The target is a bacterial polymerase beta nucleotidyltransferase domain-containing protein.

Target sequence: MKNIEDLKRFLISTFPEEEIILFGSRARGDASQHSDIDVAIRGKEKLKRALAEARFVIEESRLPYKVDLVDLSQAPYLETVIEKEGVVWH

Starting nanobody, numbered sequentially along the chain: QVQLVESGGGLVQPGGSLRLSCAASGFTFSDYYFNWYRQVPGQGLEWVTSIRTDGTTYYADSVKGRFTVSRDNPKSTVSLQMNSLKPEDTGVYYCMAGDSKDADDSHWGQGTQVTVSS

Folding the sequences together gives this model.
């Protein structure tokens, strides 16, 4: 995968029953062309292996951005950030 | 025991076609979504396409319009039709099954080689 649209499609296919929310500078609209891509996954079930596999695929890909995938169940302090600036991808 | 077996790889000229197959056993096939990945020599692992339990499909931009993924639940088989093949499609193609209701339950095949060369 080489671009953000491929990343979005990949994540939707990998987390079919979870919410996928963009946050951070790209969600706020103040990102530079090389800014990280910050994505939150909100689900009710354990996601540990699925997140590890997704991170591995992303790191092995030709995507020219650093991606930070966050499990919201393990990072409840980000819920306020998501409420203020989140852009729903799924 | 859970098993995914890919087949249908081979050598083909640019512009040619191949049909890959992923035969699944040892789990309830209809509960699983499937991904195809490819390992390109010297370039790591690349996501190619996905098919959900309900048949919804997703494609990487590099293969959209050329590749078609499908599933046959009665036969427990996922297929990847690859048309208009290019040298950059060369790689080892892996089938992966993920449980849509337990994201930590995933399985990988051993891969099948696709070589596109004149």
């Amino acid at each position: 995968m080489k671009n953000i649209e491929d990343l979005k499609r990949f994540l939707i296919s990998t987390f079919p029953e979870e919410e996928i929310i963009l946050f951070g500078s790209r969600a706020r609209g103040d990102a530079s062309q090389h800014s990280d891509i910050d994505v939150a996954i909100r689900g009710k079930e354990k996601l540990k292996r699925a997140l590890a596999e997704a991170r591995f695929v992303i790191e092995e890909s030709r995507l020219p951005y650093k991606v930070d995938l966050v499990d919201l169940s393990q990072a409840p302090y980000l819920e306020t950030v998501i409420e203020k600036e989140g852009v729903v991808w799924h | 025991q859970v098993q995914l077996v890919e087949s249908g790889g081979g050598l083909v000229q640019p512009g040619g076609s191949l049909r890959l197959s992923c035969a699944a056993s040892g789990f309830t096939f209809s509960d699983y979504y499937f991904n195809w990945y490819r390992q390109v020599p010297g370039q790591g692992l690349e996501w190619v396409t996905s098919i959900r339990t309900d048949g919804t499909t997703y494609y990487a931009d590099s293969v959209k319009g050329r590749f078609t993924v499908s599933r046959d639940n009665p036969k427990s088989t996922v297929s990847l039709q690859m048309n208009s093949l290019k040298p950059e499609d060369t790689g080892v193609y892996y089938c992966m099954a993920g449980d849509s209701k337990d994201a930590d339950d995933s399985h990988w095949g051993q891969g099948t080689q696709v070589t596109v060369s004149s």

Nothing here was measured: every structure and every effect on binding is a computed prediction.

## Position 104

Gain, loss or no change from D104F? A predicted loss. In the starting design, the binder's CDR3 residue Asp104 hydrogen-bonds to the backbone of target Lys48, Arg49 and Ala50 and rests against the first two. The mutant has no reliable placement on the target, perhaps because a phenyl ring cannot accept those hydrogen bonds.

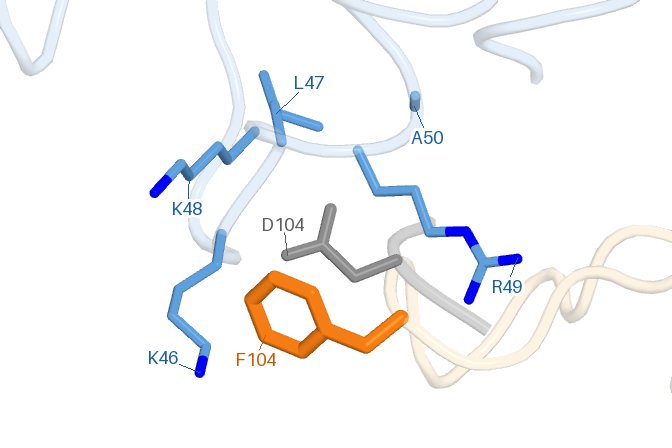
D104F overlaid on the earlier pose, with the old side chain in gray, the new one in orange and target residues Lys46 to Ala50 in blue. Throughout, dashed lines are the polar contacts of just the one model drawn; a bond that most other predictions lack is treated as absent in the text.

## Positions 100 and 106

Would the binder bind better or worse after S100A/S106G? Worse, the prediction suggests. In CDR3, Ser100 only grazes target Pro16 and Glu17, while Ser106 hydrogen-bonds to target Glu53 and, through its own backbone, to Arg49. The mutant's pose is uncertain. Losing the Ser106 hydroxyl is a plausible cause, but the two substitutions cannot be separated.

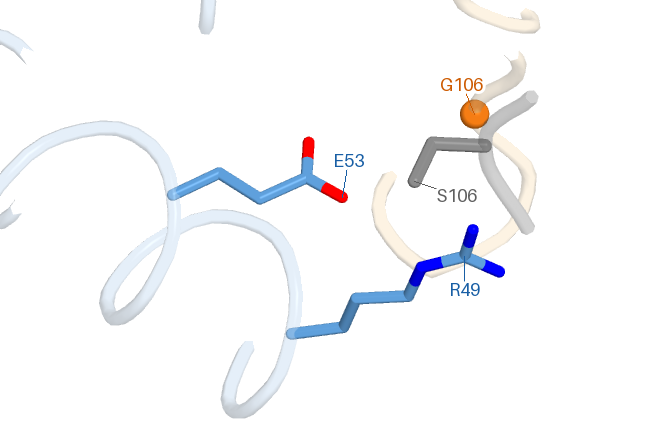
S106G beside target Arg49 and Glu53.

## Position 106

Would you expect S106E to help this binder engage the target? No, it is expected to hinder engagement. A small hydroxyl that can donate a hydrogen bond to target Glu53 gives way to a longer, negatively charged side chain. No dependable pose emerges, possibly because of both the added size and the like charges.

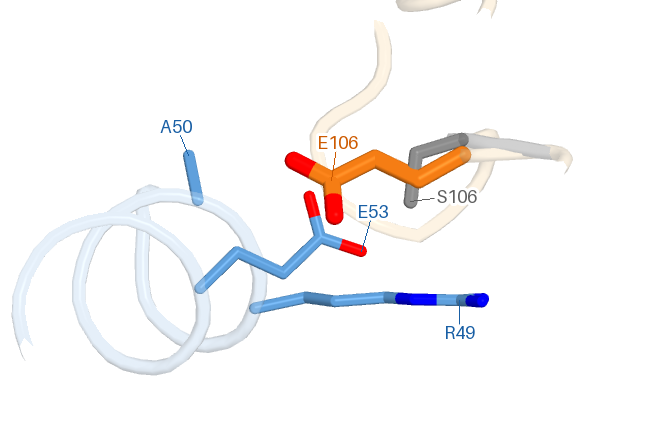
S106E overlaid on the earlier pose, near target Arg49, Ala50 and Glu53.

## Position 101

Is there any binding benefit from K101Y? None, it is a predicted liability. The binder's Lys101, in CDR3, has no consistent contact with the target, yet tyrosine here leaves the complex poorly defined. The contacts do not explain why.

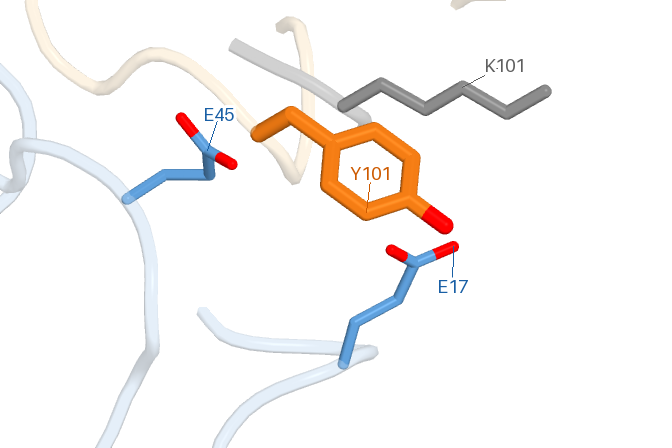
K101Y overlaid on the earlier pose, with target Glu17 and Glu45.

## Positions 52 and 104

Is R52Q/D104Y better than, worse than or the same as the best design so far? Worse, as modelled. Arg52 in CDR2 lies against target Pro16 and hydrogen-bonds to His90, while Asp104 holds the target backbone from Lys48 to Ala50. With both replaced, the binder finds no convincing position, and either substitution could be responsible.

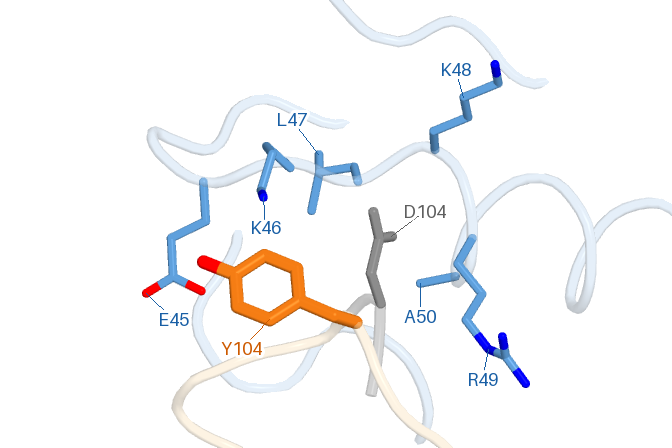
D104Y beside target residues Glu45 to Ala50.

## Positions 54 and 103

Gain, loss or no change from D54S/A103V? A computed loss. The binder's Asp54, in CDR2, makes no lasting contact, and Ala103, in CDR3, just brushes target Lys46, Leu47 and Ala50. The mutant's placement is doubtful, and such sparse contacts offer no explanation.

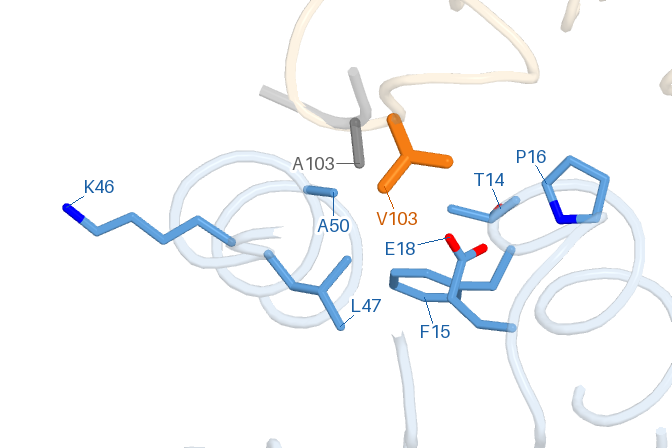
A103V among target residues including Phe15, Glu18, Leu47 and Ala50.

## Position 52

Would the binder bind better or worse after R52W? Worse, according to the prediction. Tryptophan might in principle stack on target Pro16, but the mutant does not settle into a clear pose. A rigid indole may be unable to copy the way arginine both lies along that proline and reaches His90.

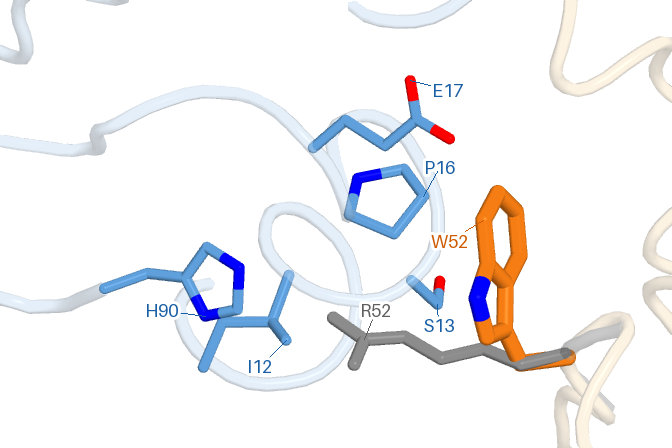
R52W near target Pro16, Glu17 and His90.

## Position 104

Would you expect D104Y alone to help the binder engage the target? No, it is predicted to hinder. The pose is unreliable even with the binder's Arg52 intact. Tyrosine fails as phenylalanine does, suggesting that its hydroxyl cannot stand in for a carboxylate against the target backbone from Lys48 to Ala50.

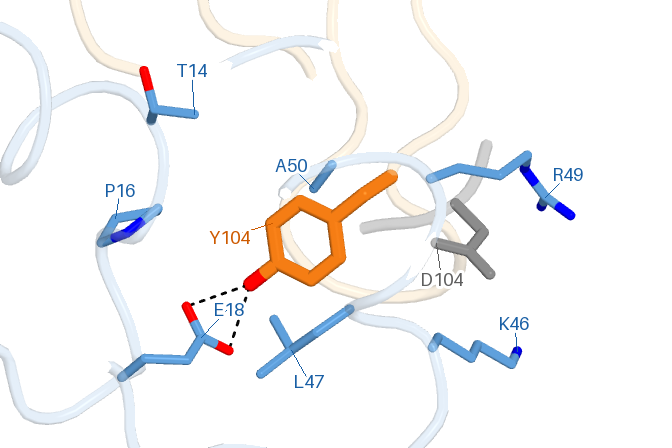
D104Y with nearby target residues including Lys46, Leu47, Arg49 and Ala50.

## Position 33

Does Y33W bring any binding benefit? No, it is modelled as a liability. Tyr33 in CDR1 sits against target Thr14 and Pro16 and hydrogen-bonds to the Thr14 backbone. The tryptophan mutant cannot be placed with confidence. Its larger ring system lacks the hydroxyl, so tyrosine probably contributes more than an aromatic surface.

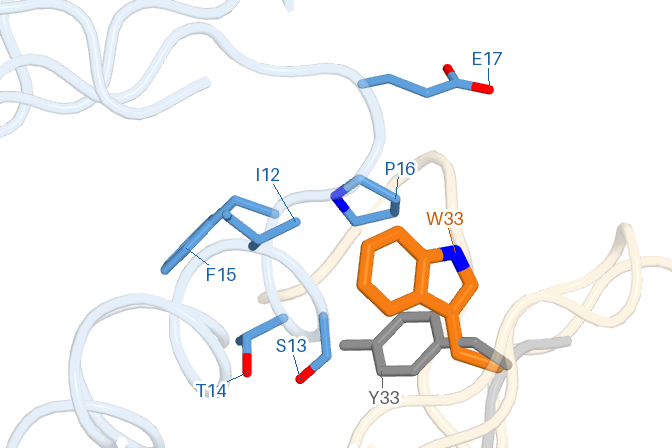
Y33W overlaid on the earlier pose, beside target residues Ile12 to Glu17.

## Positions 59 and 106

How does Y59W/S106A compare with the best design so far? It is predicted to be worse. The binder's Tyr59, in CDR2, only skims target Asp6 and Arg9, and alanine at 106 removes the hydroxyl facing target Glu53. No trustworthy pose results. That fits a need for Ser106, although the tryptophan could also be at fault.

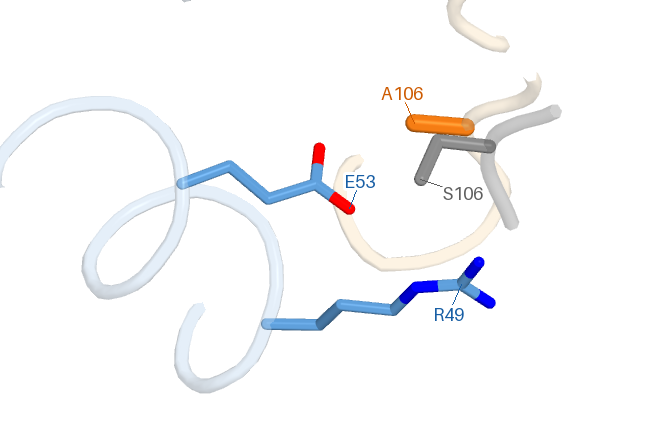
S106A beside target Arg49 and Glu53.

## Position 50

Gain, loss or no change from S50L? A loss, in the prediction. Ser50 in CDR2 hydrogen-bonds to target Ser13. Leucine puts a bulky, branched group at this close contact and the pose becomes uncertain, which may reflect crowding.

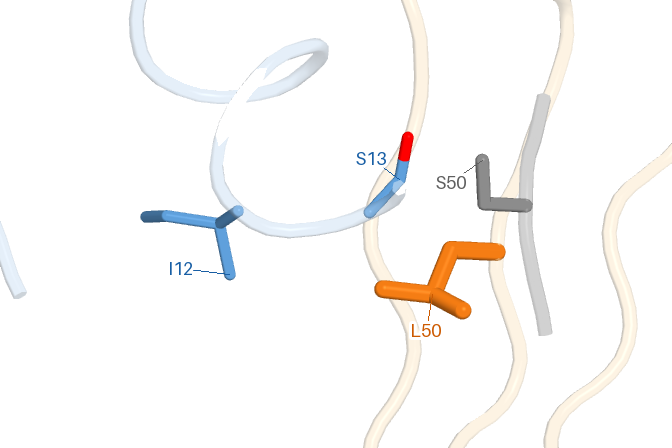
S50L next to target Ile12 and Ser13.

## Position 50 again

Would the binder bind better or worse after S50G? Far better, the prediction says. Gly50 gives up the hydrogen bond to target Ser13 and hardly meets it. In exchange, the binder's Asn35 gains hydrogen bonds to target Ser13 and Thr14, and its Trp47 gains one to Ser13.

Removing the side chain seems to let the target helix settle against these neighbors, which would also explain leucine's poor showing. S50G is carried forward in the best design so far.

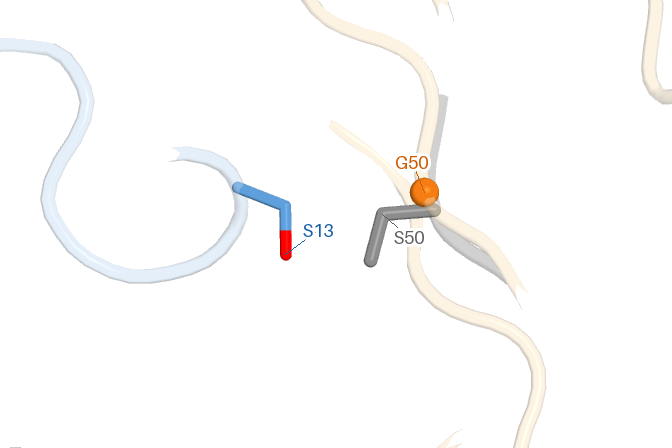
S50G next to target Ser13.

## Positions 103 and 104

Would you expect A103L/D104E to help the binder engage the target? Yes, it is predicted to help. Where Ala103 makes only glancing contacts, Leu103 nestles against target Phe15, Glu18 and Ala50. Glu104 keeps the hydrogen bonds to the backbone of target Lys48 and Arg49, loses the one to Ala50, and lies against Lys46, Lys48 and Arg49.

Leucine plausibly adds nonpolar contact while glutamate preserves a negative charge among basic residues, but neither can be credited alone. Both are carried forward.

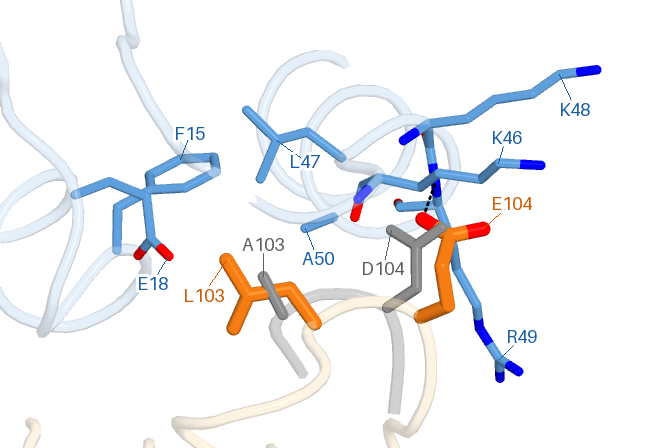
A103L/D104E with target Phe15, Glu18 and residues Lys46 to Ala50.

## Position 52

Is there any binding benefit from R52Y? None, it is a severe predicted liability. In the best design so far, Arg52 rests on target Pro16 and hydrogen-bonds to both its backbone and His90. Tyrosine leaves no credible pose. As with tryptophan, a ring seems a poor replacement for a long, flexible hydrogen-bond donor.

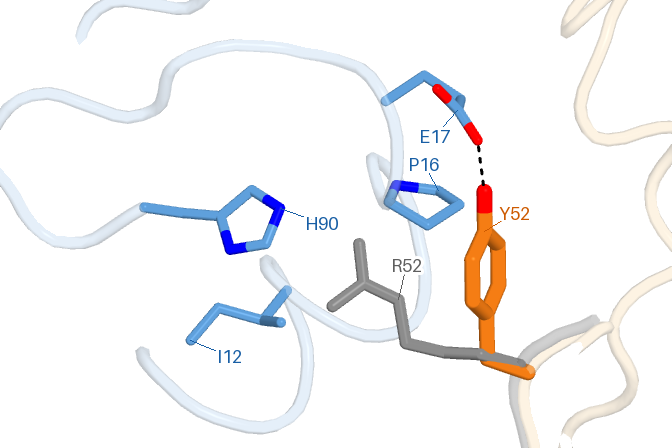
R52Y near target Ile12, Pro16, Glu17 and His90.

## Positions 33 and 103

Is Y33L/L103F better than, worse than or the same as the best design so far? Far worse, as computed. Tyr33 covers target Ser13, Thr14 and Pro16 and bonds to the Thr14 backbone, which a leucine side chain cannot do. Phenylalanine may also be too large for Leu103's place by target Phe15, Glu18 and Ala50. The mutant's pose is unresolved, and the blame cannot be divided.

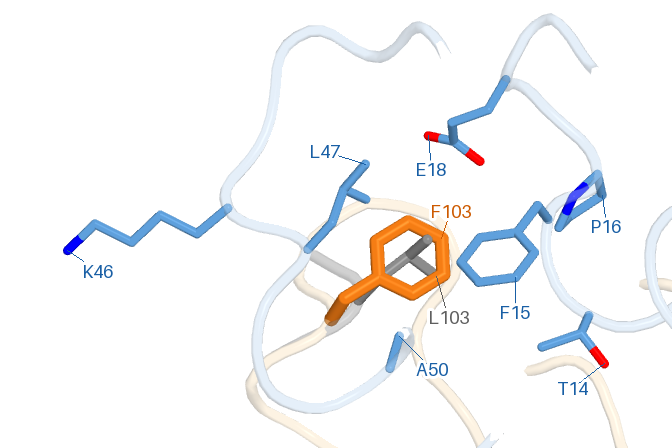
L103F among target residues including Phe15, Glu18 and Ala50.

## Positions 103 and 106

Gain, loss or no change from L103V/S106Q? A modelled loss. The shorter Val103 still meets target Phe15 and Ala50 but no longer reaches Glu18. Gln106 loses serine's hydrogen bonds to target Arg49 and Glu53, keeping only faint contact with Thr14, Ala50 and Glu53.

Nearby, the binder's Glu104 trades packing on target Lys48 for Leu47, and in the framework its Arg38 comes close to the like-charged target Arg62. Both substituted positions lose contacts, so either may contribute.

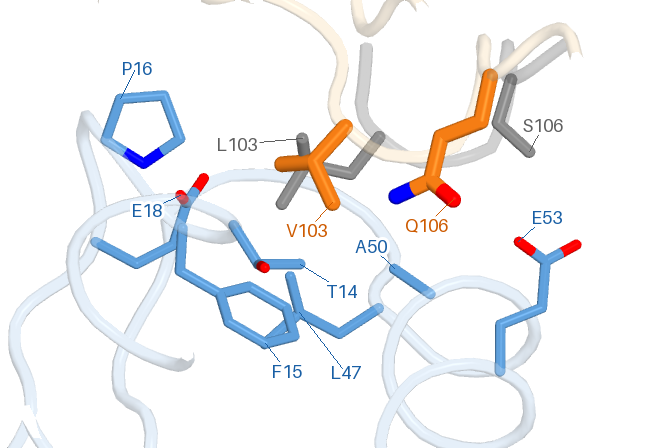
L103V/S106Q with target residues including Phe15, Glu18, Ala50 and Glu53.

## Position 98

Would the binder bind better or worse after G98R? Better, by prediction. Gly98 in CDR3 has no steady contact, whereas Arg98 lies against target Ala50 and forms a salt bridge with Glu53. Elsewhere, packing on target Ser13 passes from the binder's Tyr33 to Trp47, Asn35 loses its bond to target Thr14, and Tyr58 leaves target Arg9. The new charge pair appears to outweigh those losses, and G98R is carried forward.

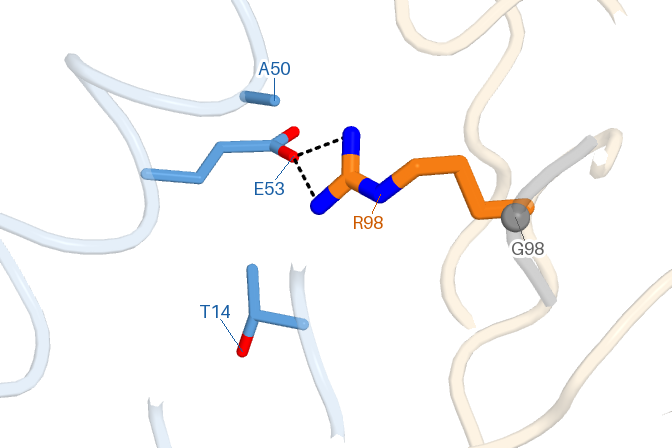
G98R near target Thr14, Ala50 and Glu53.

## Position 104

Would you expect E104K to help the binder engage the target? No, it is predicted to hinder engagement greatly. Glu104 lies against target Lys46, Lys48 and Arg49 and bonds to the backbone of the last two, but Lys104 scarcely reaches Arg49. The binder's Trp108 also loses its hydrogen bond to target Glu53, and Leu45 its contact with target Glu60, though Arg52 picks up a bond to target His90.

Lysine cannot accept backbone hydrogen bonds and brings positive charge to a basic patch, which likely explains the drop. Glu104 stays.

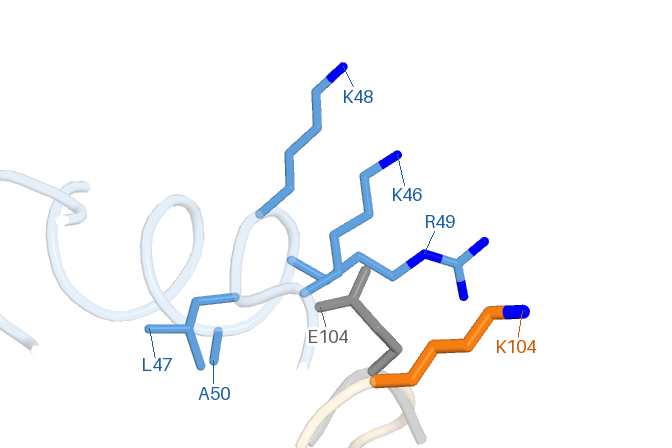
E104K beside target residues Lys46 to Ala50.

## What the target wants

The best design overall carries S50G/G98R/A103L/D104E. It has a confidently modelled interface and is predicted to bind far better than the starting nanobody.

Final sequence: QVQLVESGGGLVQPGGSLRLSCAASGFTFSDYYFNWYRQVPGQGLEWVTGIRTDGTTYYADSVKGRFTVSRDNPKSTVSLQMNSLKPEDTGVYYCMARDSKDLEDSHWGQGTQVTVSS

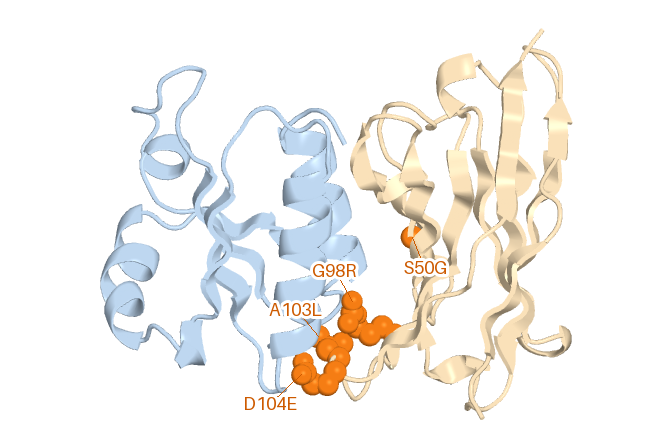
The final complex, with the target in pale blue, the binder in pale orange and the side chains that differ from the start as orange spheres.

Around target Ser13 to Pro16, the predictions favor glycine at binder position 50, apparently leaving room for Asn35 and Trp47 to meet Ser13. They also favor keeping Tyr33 and Arg52, which combine packing with hydrogen bonds to the target backbone.

In CDR3, they favor a carboxylate at 104 against the backbone of target Lys48 and Arg49. The best design pairs glutamate there with leucine at 103, a medium-sized nonpolar side chain on target Phe15 and Ala50. Target Glu53 is best served by a positive arginine at 98 and a small hydroxyl at 106, where every mutant lacking serine fares worse.

The framework supplies much of the remaining modelled interface, though no substitution tests it. The binder's Tyr37, Leu45 and Trp47 cover target Phe10, Phe56 and Val57, and its Asp61 forms a salt bridge with target Arg9.

The predictions argue against bulk at binder position 50, tryptophan at 33, aromatic rings at 52 or 104, negative charge at 106 and, strongly, positive charge at 104.